Fitting a nanobody to an antibiotic biosynthesis monooxygenase

How does a binder cover a greasy patch that has charged groups right beside it? This site, on an antibiotic biosynthesis monooxygenase from Actinomycetota, mixes methionines, leucines and prolines with a lysine, a glutamate and exposed backbone. Every structure and binding effect that follows is a computed prediction, and none is a measurement.

The target sequence is: MQAMSKTAVLAKLPIKPDAKDTFIDAFGAMLDAVESEEGTEIYILNWGQNDDENTAYIYELYTDGDALAVHSGSDAMKALMGALGGVMAGAPELVMLTPAVGKGL

Our starting nanobody is: QVQLQESGGGLVQPGGSLRLSCAASGFAVENYNLSWVRQAPGEGREWVSTITRILGFTYYADSVKGRFTIARDNVKNTLYLLMDSLKSDDTAVYYCARSDHGSTELKYWGQGTQVTVSS

Numbering runs sequentially along each chain, not by an antibody scheme. The binder's Trp47, Thr50, Phe57 and Tyr59 cover nonpolar surface, while its Asn33, Arg53 and Gly102 converge on target Glu93. Each design edits the best nanobody so far, which we call the parent sequence.

We begin with asparagine in place of His101, in CDR3. Predicted affinity is essentially unchanged. Either side chain only grazes target Glu93. Binder Asn33 gains a hydrogen bond to the backbone of target Pro92, while binder Thr104 loses contact with that proline. We keep histidine.

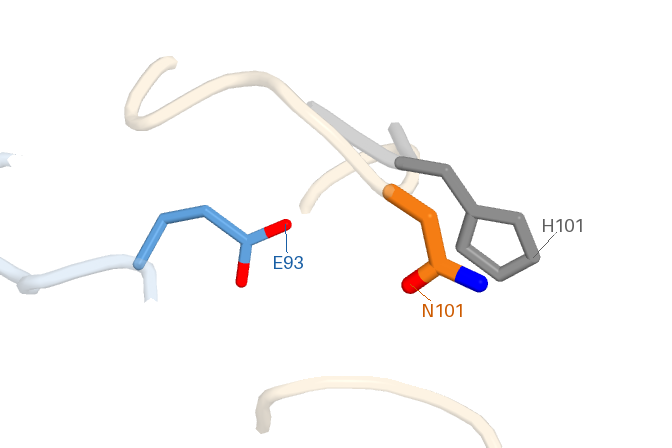
Asparagine (orange) in place of His101 (gray), with target Glu93 (blue). In every panel, a dashed line is a polar contact in that particular model; the text follows the consensus of the predictions, so the two can differ.

Next comes arginine in place of Thr50, in CDR2. This is predicted to weaken binding greatly. Threonine rests against target Ala91 and Pro92, and with arginine the nanobody cannot be placed reliably. A long, charged side chain probably suits this nonpolar spot poorly.

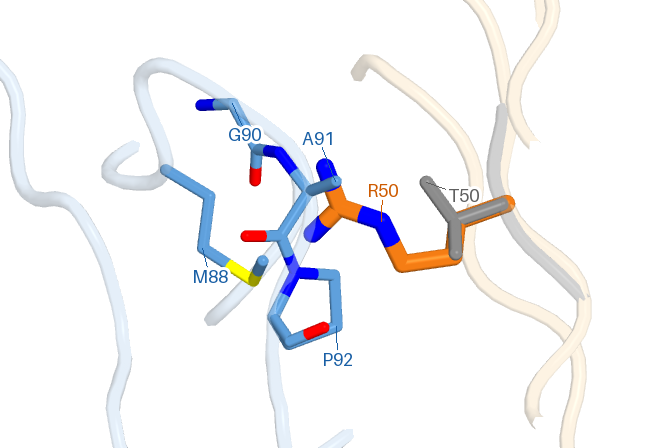
Arginine in place of Thr50, overlaid on the parent's pose, with target Met88, Gly90, Ala91 and Pro92.

Now we combine leucine in place of Thr50, methionine in place of Phe57 and phenylalanine in place of Tyr59. Predicted affinity is much lower. In the parent sequence, Phe57 covers target Leu94, and Tyr59 spans target Met81, Leu84, Met88 and Pro92. The new binding geometry is uncertain, and this design alone cannot tell us which CDR2 edit is responsible.

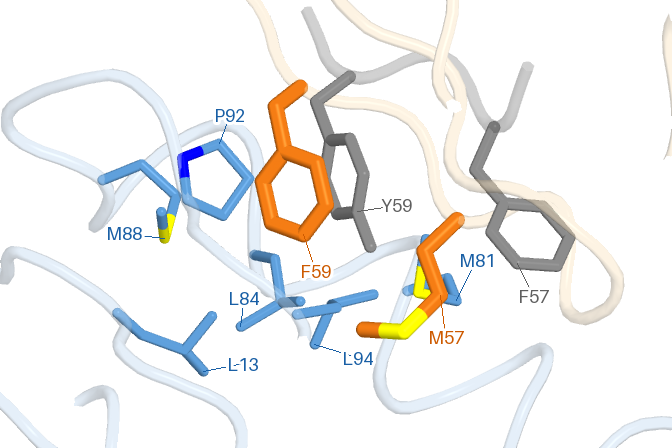
Phenylalanine in place of Tyr59 and methionine in place of Phe57, with target residues including Met81, Met88 and Leu94.

Consider asparagine in place of Ser35, in CDR1, with alanine in place of Thr50. The predicted effect is negative. Ser35 only brushes target Ala91, and alanine would offer less surface than threonine to target Ala91 and Pro92. That might matter, but there is no dependable structure to check.

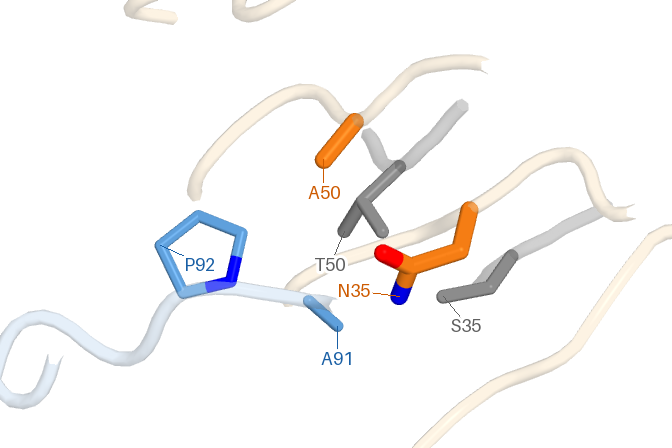
Alanine in place of Thr50 and asparagine in place of Ser35, with target Ala91 and Pro92.

With glutamate in place of Gly102, in CDR3, the design is expected to be a far weaker binder. Glycine's backbone hydrogen-bonds to target Lys12 and Glu93, whereas the variant finds no convincing placement. A side chain may crowd this close approach, and an acidic one could also repel target Glu93.

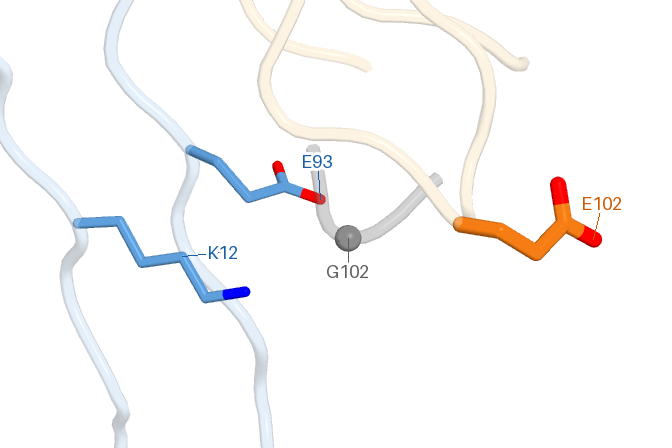
Glutamate in place of Gly102, overlaid on the parent's pose, with target Lys12 and Glu93.

Take methionine in place of Gly102 with leucine in place of Thr104. The pair is predicted to destabilize the complex severely. Thr104 normally lies against target Lys12, Pro14 and Pro92, and the new contacts cannot be trusted. Crowding at binder position 102 would fit again, although leucine may contribute.

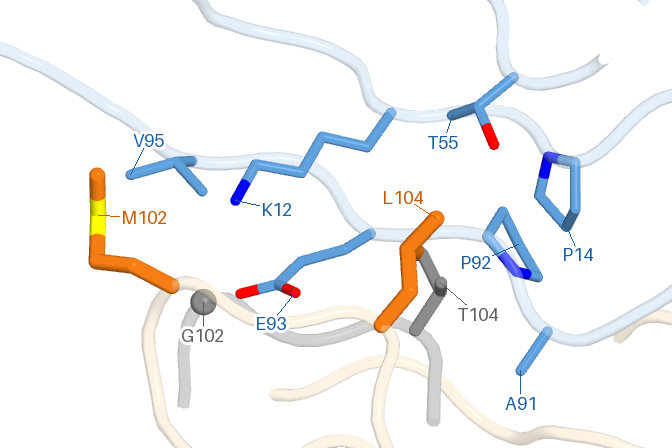
Methionine in place of Gly102 and leucine in place of Thr104, with target residues including Lys12, Pro14 and Glu93.

Now try threonine in place of Ala28, in CDR1, with glutamate in place of Thr58, in CDR2. Predicted affinity is higher. Before and after, position 28 makes no lasting target contact and position 58 only skims target Met81, so contacts do not explain the gain. Both edits enter the parent sequence.

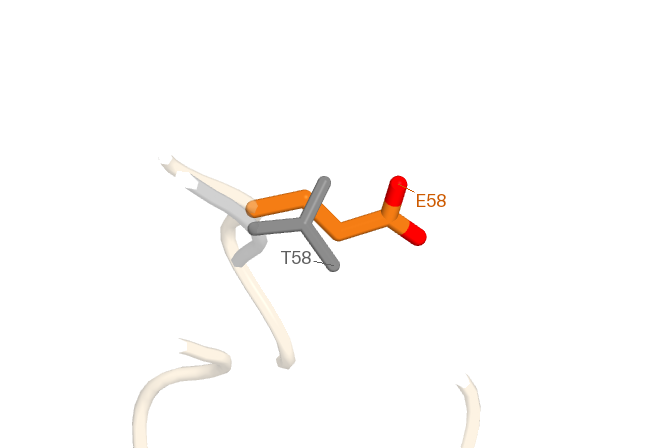
Glutamate in place of Thr58, with no target residue near enough to draw.

Isoleucine in place of Leu34, in CDR1, is predicted to weaken binding. Neither residue steadily touches the target. Binder Tyr59 picks up target Leu94, while binder Thr104 loses target Pro92, suggesting an indirect shift in fit. Leucine stays.

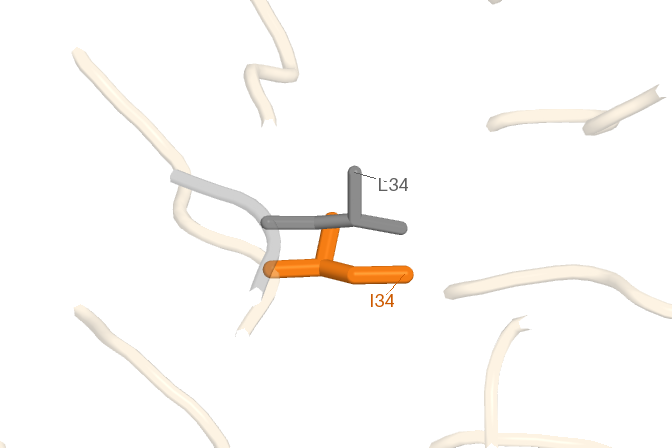
Isoleucine in place of Leu34, with no target residue near enough to draw.

We then combine aspartate in place of Asn33, isoleucine in place of Thr104 and alanine in place of Lys107. The predicted effect is strongly negative. Asn33, in CDR1, hydrogen-bonds to target Glu93, which aspartate could repel. Isoleucine removes a hydroxyl near target Lys12, while Lys107 has no steady contact to lose. Without a reliable new structure, these remain suspicions.

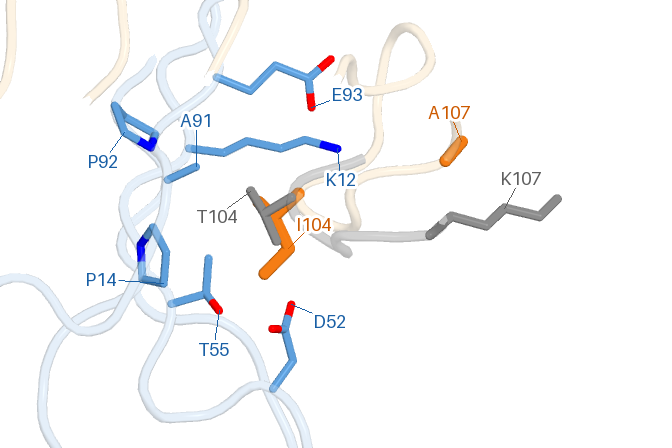
Isoleucine in place of Thr104 and alanine in place of Lys107, with target residues including Lys12, Pro14 and Pro92.

Another design has histidine in place of Arg53, valine in place of Thr104 and phenylalanine in place of Leu106. Predicted affinity is lower. Histidine gives up arginine's salt bridge to target Glu93, and valine retains only target Pro14. Phenylalanine meets target Ala91 more fully, and binder Ile54 and Phe57 gain target Met96 and Met81, respectively. The added nonpolar contact apparently fails to repay the losses.

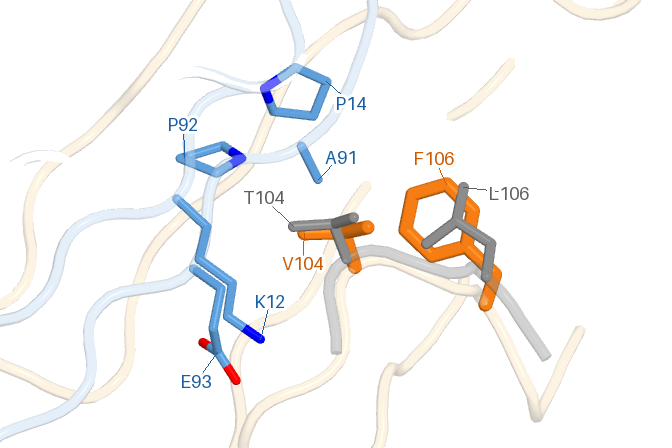
Valine in place of Thr104 and phenylalanine in place of Leu106, with target residues including Lys12, Pro14 and Ala91.

Next we put phenylalanine in place of Val29 and arginine in place of Glu30, in CDR1, and glycine in place of Leu55, in CDR2. This design is expected to be a much stronger binder. None of these positions holds a target contact before or after, but binder Ile54 now settles against target Met96. Altered loop shape is plausible, though no single edit can take the credit. All three join the parent sequence.

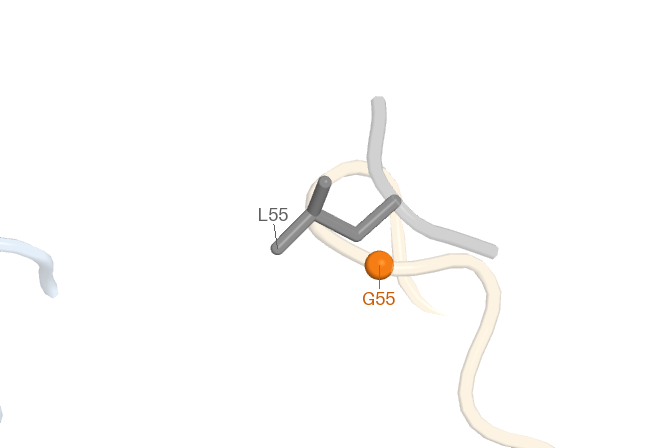
Glycine in place of Leu55, with no target residue near enough to draw.

Consider leucine in place of Thr50, methionine in place of Ile54 and serine in place of Leu106. Together they are predicted to destabilize the complex greatly. In the parent sequence, these positions cover target Ala91, Pro92 and Met96, and the variant's placement is unresolved. Leucine at position 50 is again a suspect, but the other edits also alter contacting side chains.

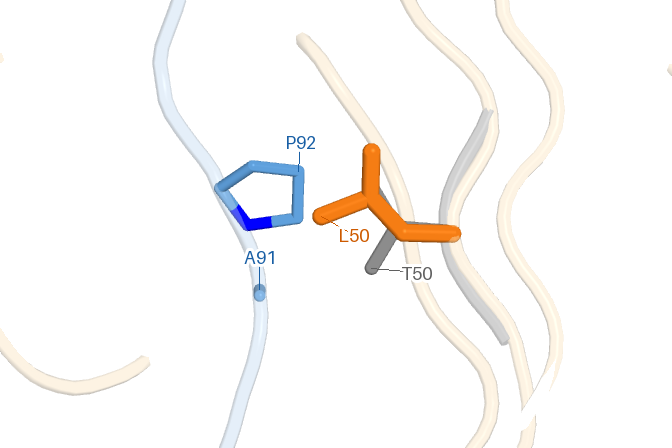
Leucine in place of Thr50, overlaid on the parent's pose, with target Ala91 and Pro92.

Leucine in place of Thr52, in CDR2, is predicted to strengthen binding. Threonine hardly reaches target Leu94, whereas leucine nestles against it. Burying that greasy surface seems to outweigh a lost hydrogen bond between binder Asn33 and the backbone of target Pro92. We carry this edit forward.

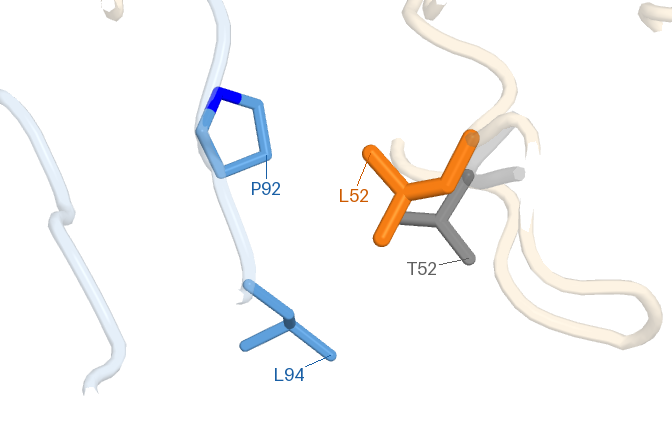
Leucine in place of Thr52, with target Pro92 and Leu94.

With phenylalanine in place of Tyr59 alone, the predicted effect is about neutral. Both rings contact target Met81, Leu84, Met88 and Pro92, so the hydroxyl appears dispensable. The parent sequence keeps tyrosine.

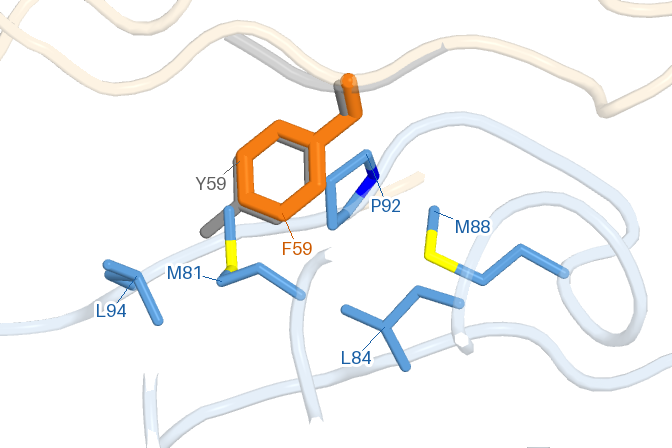
Phenylalanine in place of Tyr59, with target Met81, Leu84, Met88, Pro92 and Leu94.

Now take lysine in place of Arg53, asparagine in place of Tyr59 and glycine in place of Ser99. Predicted affinity is far lower. Lysine preserves the salt bridge to target Glu93, and position 99, in CDR3, has no steady contact either way. Small, polar asparagine scarcely reaches the patch that tyrosine covers, and binder Phe57 loses target Leu94. Losing the ring is a likely cause, though it is not isolated.

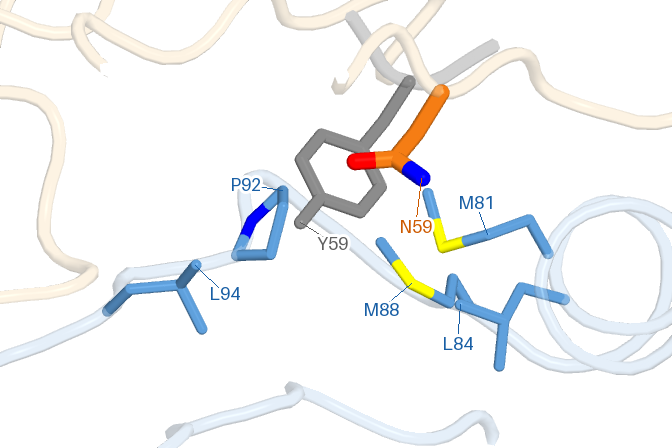
Asparagine in place of Tyr59, with target Met81, Leu84, Met88, Pro92 and Leu94.

Methionine in place of Phe57 leaves predicted affinity about the same. It keeps contact with target Leu94 and adds target Met81, and the parent sequence stands. Since this edit and phenylalanine at position 59 are each tolerated, albeit in a later parent, suspicion for their earlier combination falls on leucine at position 50.

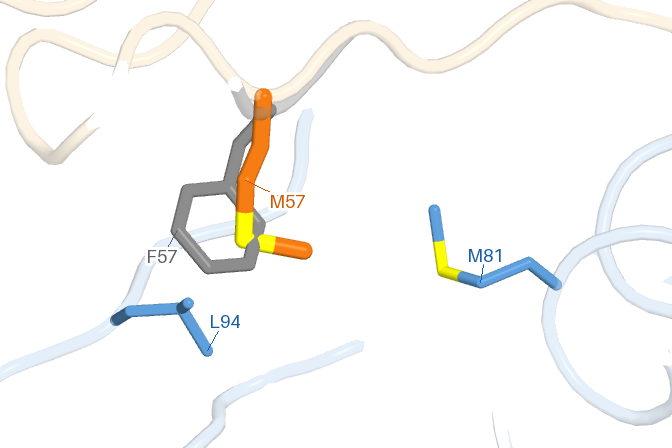
Methionine in place of Phe57, with target Met81 and Leu94.

The best design overall carries Thr28, Phe29, Arg30, Leu52, Gly55 and Glu58. Its interface is confidently modelled, and its predicted affinity is much higher than at the start.

Its sequence is: QVQLQESGGGLVQPGGSLRLSCAASGFTFRNYNLSWVRQAPGEGREWVSTILRIGGFEYYADSVKGRFTIARDNVKNTLYLLMDSLKSDDTAVYYCARSDHGSTELKYWGQGTQVTVSS

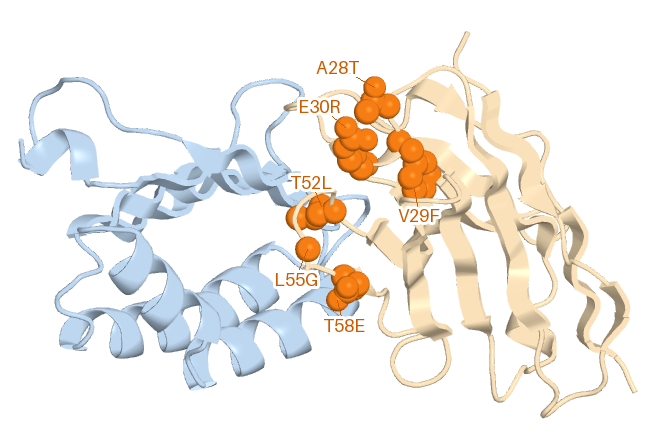
The final complex, with the target pale blue, the binder pale orange and the changed side chains as orange spheres.

So what does this target want? The predictions favor broad nonpolar coverage: an aromatic ring at binder position 59 over target Met81, Leu84, Met88 and Pro92, and leucine at 52 with phenylalanine or methionine at 57 against target Leu94. Binder Ile54 covers target Met96, while binder Trp47, Leu106 and the compact Thr50 gather around target Ala91.

They also favor keeping the polar partners. Binder Asn33 and a positive charge at 53 meet target Glu93, binder Gly102 and Thr104 approach target Lys12, and the nanobody's framework residues Asp62 and Lys65 hydrogen-bond to the target's helical backbone. Residues without direct contact can matter too, in either direction. The predictions argue against arginine at binder position 50 and glutamate at 102. Less directly, they discourage other bulky residues at those two positions, an acid at 33 and a small polar side chain at 59.